The target is UPF0122 protein E6H92_05780 from a Chloroflexota bacterium.

Target sequence: MLNSAGVRQRRIRLLDLYGSLLTEHQRRIVHLAWEEDWSYGEIAERESVSRTAIYDLVRRTALSLDLYERKLRLERQRRSRARSIDAVQRRLLGLERQLTALSRAIAETT

Starting nanobody binder, numbered sequentially along the chain: QVQLQESGGGLVQPGGSLRLSCAASGTQSEEYRHGWYRQAPGKERELVASIIMGKYPIYAESVEGRFTISRDNVKNTLYLQMNSLKPEDTAMYYCRDVLEKSWGQGTQVTVSS

Folding the sequences together gives this model.
């Protein structure tokens, strides 16, 4: 179960993956809501519509993004690749520490 | 953690131009996004410009047609080209990373004759 910060980050990642499938209006509204952290009231004022209209659009857009991910699985693949990169980075840091230790040992014997 | 460093502010005359830069360090560009905000004395911070998905710029109505946001993904740097500056554009300009909700320290832009 994702907390509110995890839900927000997941929505942003899905917007990255599938945002081109949304209308310009949908992209703008969920960008303001999810990335810029505008309240629905603030967005409604900017767009000259009701807060309820914003709520409905955001909810429907989130459902569409979830559907796209269910069918295409790109967010899952991206996270799997990121975990692989993280593992490689940790190994590189380990090697860097080993090289530093070797360099120090060499300096002490010379 | 992303670290943001704004630069490029200054004093200019009305009609002048400035280019703001926001350098980000730490992570891949696809995971960190930046927008430009500004805060004039006595006012709340307001969104000036941002780029949705790195492709679709969005602007405050007051700056549309005059300001251009762009991003250099190789340098991990966000730019704001400000043309036809007006006294009303005087503010502290901030870069914001929307994923970590972090802010830079700001760069002052002052437009006066």
């Amino acid at each position: 179960m994702l907390n509110s910060a995890g839900v927000r980050q997941r929505r942003i990642r899905l917007l990255d993956l599938y945002g081109s499938l949304l209308t310009e209006h949908q992209r703008r509204i969920v960008h303001l809501a999810w990335e810029e952290d505008w309240s629905y009231g603030e967005i409604a004022e900017r767009e000259s519509v009701s807060r309820t209209a914003i709520y409905d659009l955001v909810r429907r857009t989130a459902l569409s993004l979830d559907l796209y991910e269910r069918k295409l699985r790109l967010e899952r693949q991206r996270r799997s690749r990121a975990r692989s990169i993280d593992a490689v980075q940790r190994r590189l840091l380990g090697l860097e520490r080993q090289l530093t230790a070797l360099s120090r040992a060499i300096a002490e014997t010379t | 953690q992303v670290q943001l460093q704004e630069s490029g502010g200054g004093l200019v005359q009305p009609g002048g131009s400035l280019r703001l830069s926001c350098a980000a360090s730490g992570t891949q560009s696809e995971e960190y996004r930046h927008g430009w905000y500004r805060q004039a004395p006595g006012k709340e911070r307001e969104l000036v410009a941002s780029i949705i998905m790195g492709k679709y710029p969005i602007y405050a109505e007051s700056v549309e047609g005059r300001f251009t946001i762009s991003r250099d993904n190789v340098k991990n740097t966000l730019y704001l080209q400000m043309n036809s500056l007006k006294p009303e554009d005087t503010a502290m300009y901030y870069c914001r990373d929307v994923l970590e909700k972090s802010w830079g320290q700001g760069t002052q832009v002052t437009v006066s004759s």

All structures here are models, and all binding outcomes are predicted from them rather than measured.

Problem: The parent, meaning the best design so far, is initially the starting nanobody. Is its CDR2 variant Met53Tyr predicted to bind more tightly?

Solution: No, far less tightly. The binder's Met53 rests against the target's Asp16 and Gly19, whereas the variant has no reliable pose. A rigid ring may fit poorly where flexible methionine lies comfortably.

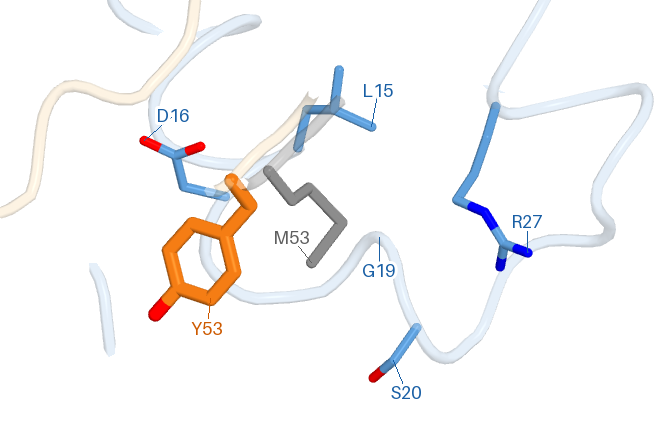
Met53Tyr overlaid on the parent's pose near target Asp16 and Gly19, with the old side chain gray, the new one orange and target residues blue. Only one of the repeated predictions is pictured each time, with dashes for its possible hydrogen bonds; a bond that most other predictions lack is treated as absent in the text.

Problem: What is the predicted net effect of Met53Lys on binding?

Solution: A large loss. Lysine could in principle pair with target Asp16, but no dependable complex emerges. Together, the two substitutions suggest this spot needs both flexibility and hydrophobicity.

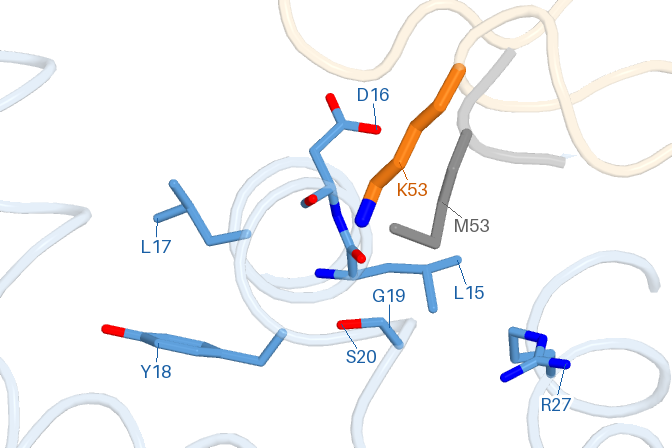
Met53Lys overlaid on the parent's pose near target Asp16, Gly19 and Arg27.

Problem: Characterise the predicted effect of Tyr56Phe, in CDR2.

Solution: Neutral: binding is essentially unaltered, and the parent stays. Either ring lies against target Arg27, so the hydroxyl seems dispensable.

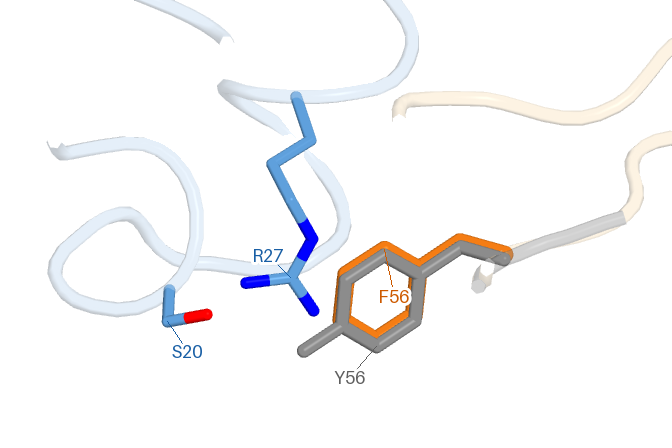
Tyr56Phe beside target Ser20 and Arg27.

Problem: Is Tyr56Arg predicted to make the binder weaker?

Solution: Yes, weaker. The ring that meets target Arg27 is gone and the pose becomes uncertain, perhaps because two positive charges now approach each other.

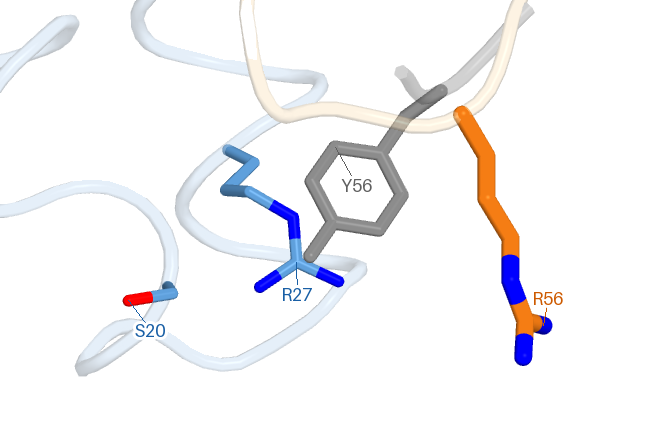
Tyr56Arg overlaid on the parent's pose near target Ser20 and Arg27.

Problem: What consequence is Val98Ser, in CDR3, predicted to have?

Solution: Binding becomes much stronger, and this variant is the new parent. Serine retains valine's backbone hydrogen bond to target Arg8 and its packing on Glu35, and adds a hydrogen bond to Glu35. A small hydroxyl plausibly suits that carboxylate better than a methyl does. The binder's Met53 also reaches target Leu15 and Arg27, though its Tyr59 loses a backbone hydrogen bond to Arg46.

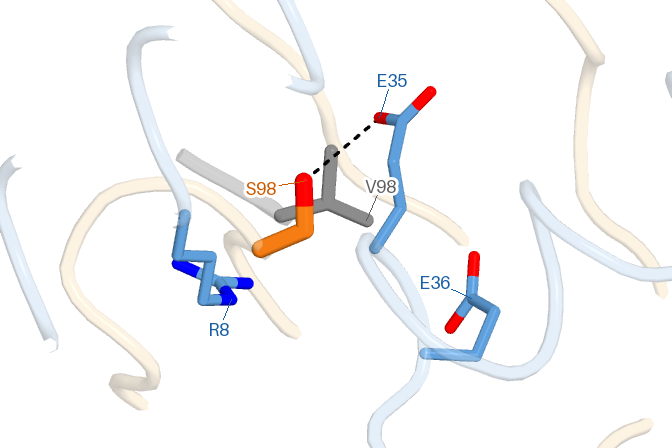
Val98Ser beside target Arg8, Glu35 and Glu36.

Problem: Is the CDR2 variant Ile51Asn predicted to bind more tightly than the parent?

Solution: Yes, more tightly, so it becomes the parent. Both side chains only graze target His31, suggesting an indirect effect. The binder's Tyr59 regains its bond to target Arg46, while its Tyr56 leaves Arg27.

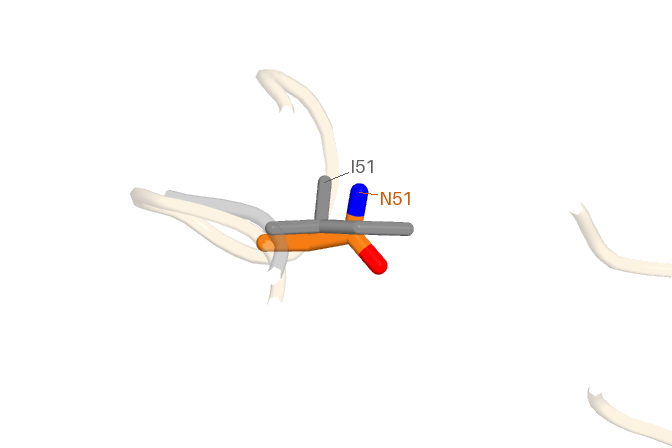
Ile51Asn, with no target residue close enough to draw.

Problem: What is the predicted net effect of Ser50Asn, in CDR2?

Solution: A large loss. Serine hydrogen-bonds to target His31 and Glu36; asparagine keeps the Glu36 bond but merely presses against His31. The binder's Leu47 loses target Trp38, and its Ile58 loses Leu32 and Arg46, so the extra bulk may pry this region apart.

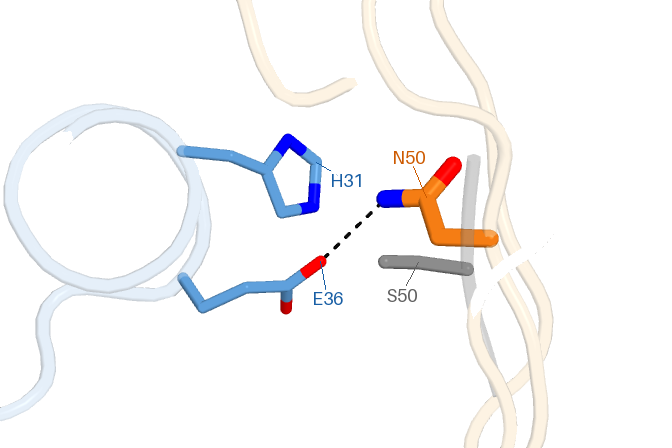
Ser50Asn beside target His31 and Glu36.

Problem: Characterise the predicted effect of Ser98Tyr.

Solution: Strongly unfavourable. Serine bonds to target Arg8 and Glu35, but tyrosine yields no trustworthy pose. It too has a hydroxyl, but its ring is probably too large.

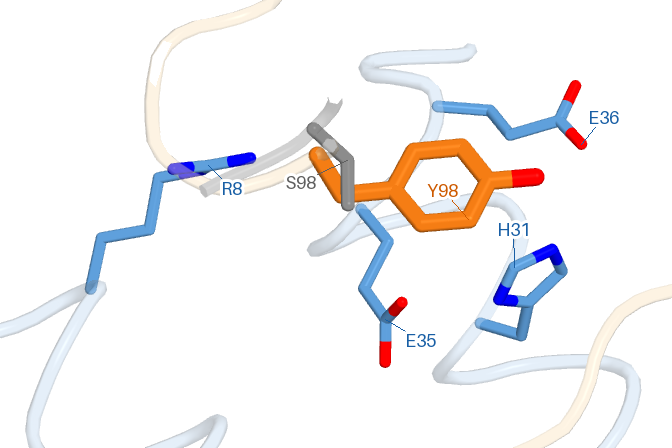
Ser98Tyr beside target Arg8, His31, Glu35 and Glu36.

Problem: Is Tyr59His, in CDR2, predicted to weaken binding?

Solution: No, it strengthens binding and is carried into the parent. Both residues hydrogen-bond to target Arg46 through their backbone, so the contacts leave the gain unexplained.

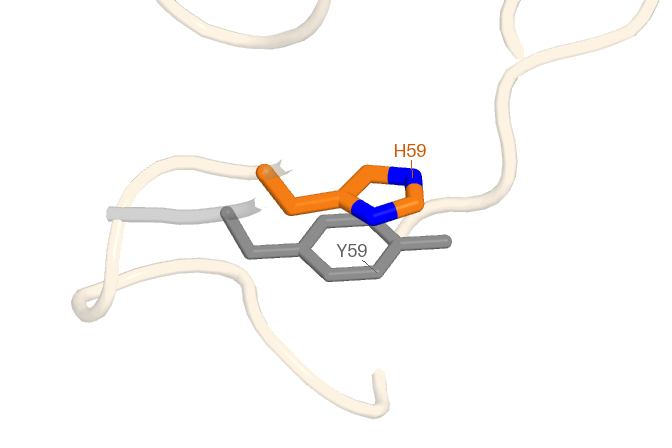
Tyr59His, with no target residue close enough to draw.

Problem: With His59 now in the binder, what consequence is Ser50Asn predicted to have?

Solution: Binding again becomes much weaker. Asparagine touches target His31 but makes neither of serine's hydrogen bonds. The pose shifts, taking the binder's Leu47 off target Trp38 and its Ile58 off Arg28 and Leu32, which again suggests crowding.

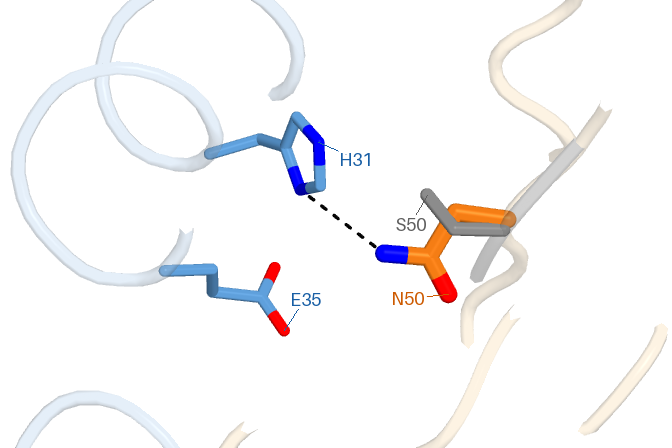
Ser50Asn near target His31 and Glu35, with the parent overlaid on the variant's pose.

Problem: Is the CDR3 variant Lys101Leu predicted to bind more tightly than the parent?

Solution: No, far less tightly. Lysine forms a salt bridge with target Asp37, though it also lies against the like-charged Arg8. Leucine touches both without pairing with either, probably a poor arrangement for a hydrocarbon. The salt bridge from the binder's Glu31 to target Arg13 also disappears.

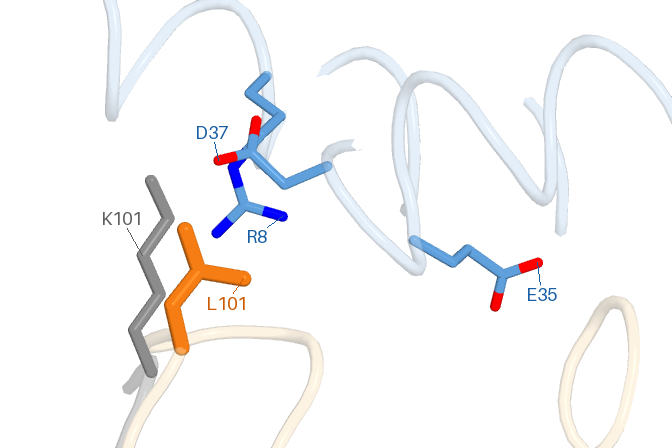
Lys101Leu beside target Arg8, Glu35 and Asp37.

Problem: What is the predicted net effect of Lys101Asn?

Solution: Essentially none, and the parent stays. Asparagine makes no lasting contact, so losing the attraction to target Asp37 may be offset by relief from Arg8's repulsion. Leucine's penalty therefore seems to involve more than the missing salt bridge.

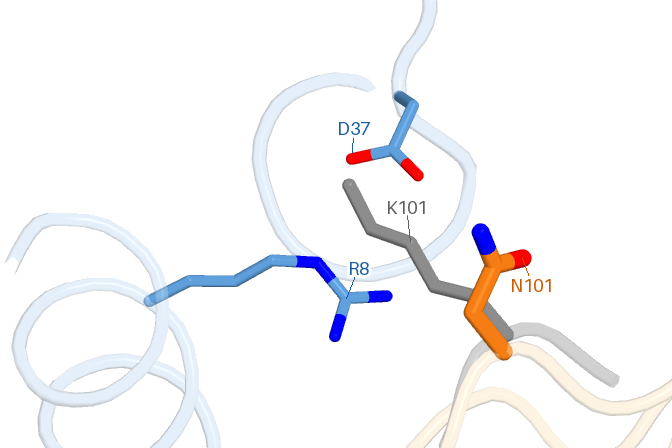
Lys101Asn beside target Arg8 and Asp37.

Problem: Characterise the predicted effect of Ile52Asn, in CDR2.

Solution: Strongly unfavourable. Isoleucine nestles against target Arg27, Arg28 and His31, while the variant finds no convincing pose. Arginine stems and a histidine ring offer nonpolar surface that an amide probably covers poorly.

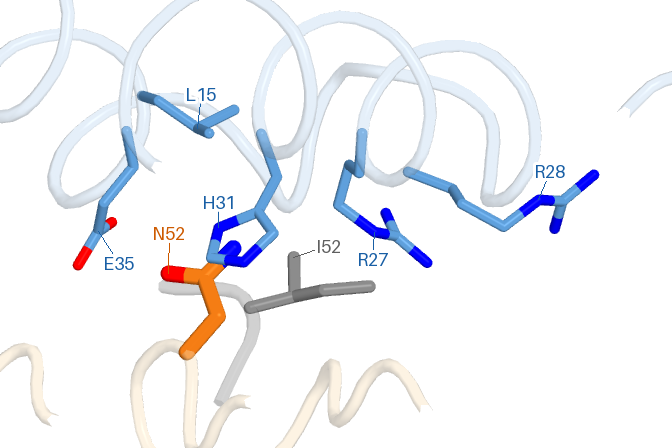
Ile52Asn overlaid on the parent's pose near target Arg27, Arg28 and His31.

Problem: Is Ile52Ser predicted to make the binder weaker?

Solution: Yes, much weaker. Serine still touches target His31 but reaches neither arginine. The binder's Tyr56 returns to Arg27 without making up the loss. Both substitutions point to a need for hydrophobic bulk.

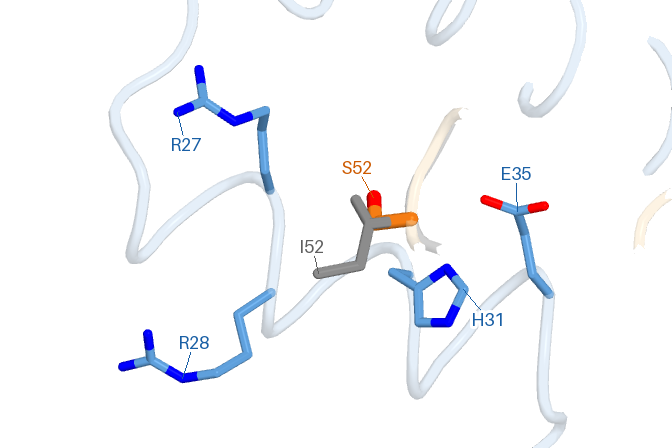
Ile52Ser beside target Arg27, Arg28 and His31.

Problem: What consequence is Ser98Asn predicted to have?

Solution: Binding becomes much weaker. Asparagine keeps serine's contacts and even adds a hydrogen bond to target Glu36. However, the binder's Ser50 loses its bond to target His31, and its Glu31 loses Arg13. The larger side chain may gain locally by unsettling the wider interface.

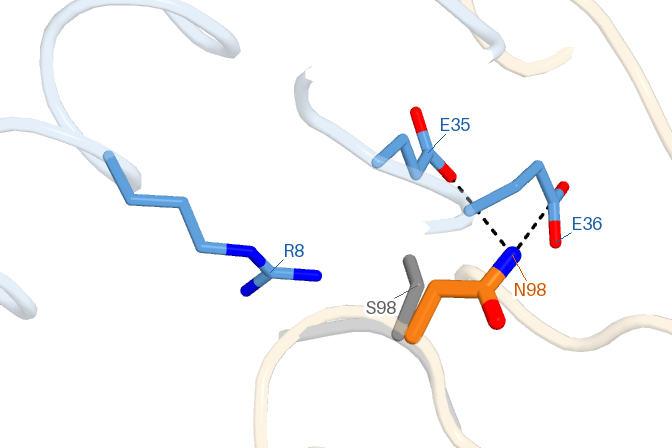
Ser98Asn beside target Arg8, Glu35 and Glu36.

Problem: Is the CDR1 variant Glu30Ile predicted to bind more tightly than the parent?

Solution: No, less tightly. Neither residue contacts the target consistently, but the binder's neighbouring Glu31 loses its salt bridge to target Arg13, perhaps through a change in the loop.

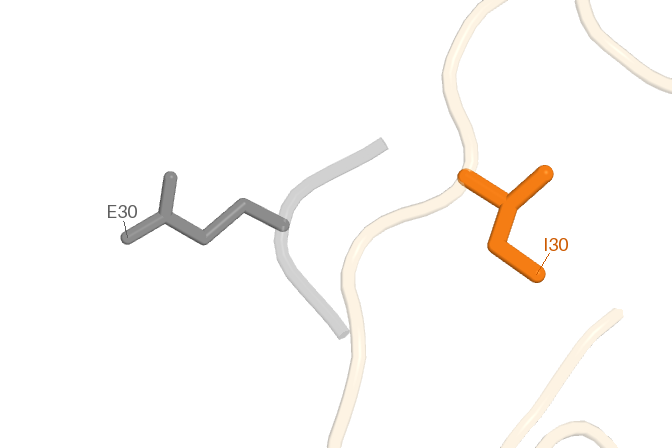
Glu30Ile, with the parent overlaid on the variant's pose and no target residue close enough to draw.

Problem: What is the predicted net effect of Asn51Tyr?

Solution: Essentially none, so asparagine stays. It brushes target His31, and tyrosine only skims His31 and Glu35. Size apparently matters little here.

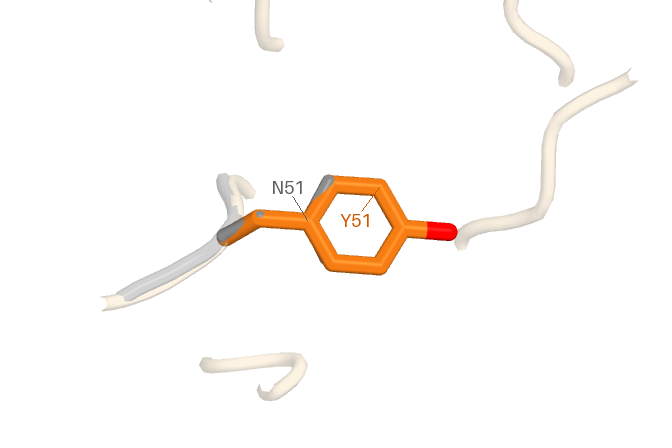
Asn51Tyr, with no target residue close enough to draw.

Problem: Characterise the predicted effect of Asn51Asp.

Solution: Strongly unfavourable. Contact with target His31 remains marginal, but the binder's Met53 loses target Arg27 and its His59 loses Arg46. Since asparagine and tyrosine both serve, the negative charge is the likely cause, though direct contacts do not show how.

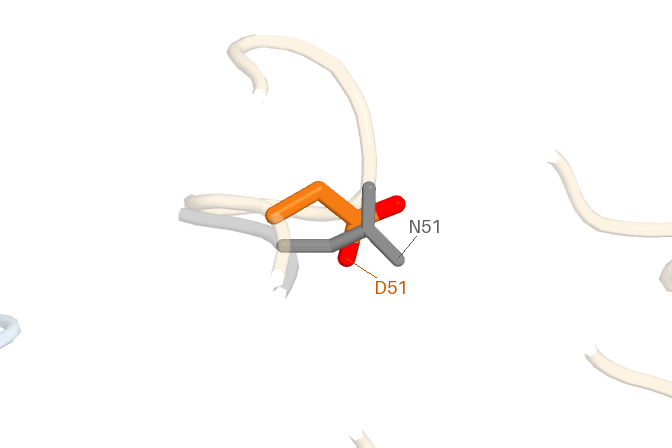
Asn51Asp, with no target residue close enough to draw.

The best design carries Ile51Asn, Tyr59His and Val98Ser. It has a confidently modelled interface and is predicted to bind far better than the starting nanobody.

Final sequence: QVQLQESGGGLVQPGGSLRLSCAASGTQSEEYRHGWYRQAPGKERELVASNIMGKYPIHAESVEGRFTISRDNVKNTLYLQMNSLKPEDTAMYYCRDSLEKSWGQGTQVTVSS

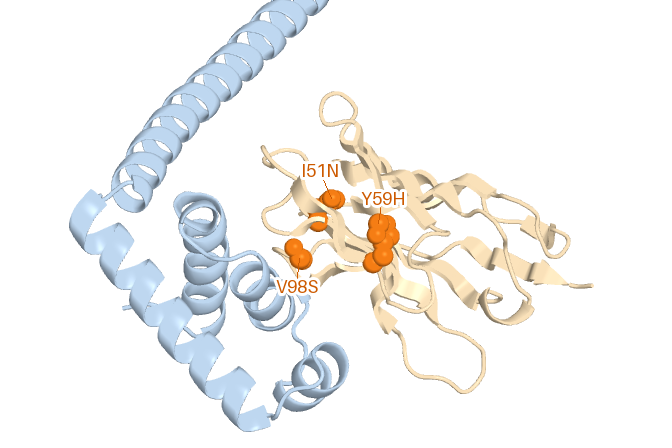
The final complex, with the target pale blue, the binder pale orange and the side chains that differ from the start as orange spheres.

Against this largely helical site, the predictions favor small hydroxyl side chains at binder positions 50 and 98, bonding to the target's His31, Glu35 and Glu36. They favor hydrophobic packing nearby: isoleucine at 52 against target Arg27, Arg28 and His31, and flexible methionine at 53 across Leu15, Asp16, Gly19 and Arg27.

Positions left unvaried also carry the modelled interface. The binder's Arg33 and Arg96 pair with the target's acidic Asp16, Glu35, Glu36 and Asp37, and its Glu31 pairs with Arg13. Its Leu47, Ile58 and Leu99 cover target Trp38, Leu32 and Ile12, respectively.

At the binder's margins, the predictions favor asparagine or tyrosine at 51, an aromatic ring at 56, histidine at 59, lysine or asparagine at 101, and keeping Glu30. They disfavor side chains larger than serine at 50 and 98, small polar ones at 52, tyrosine or lysine at 53, aspartate at 51, arginine at 56 and leucine at 101.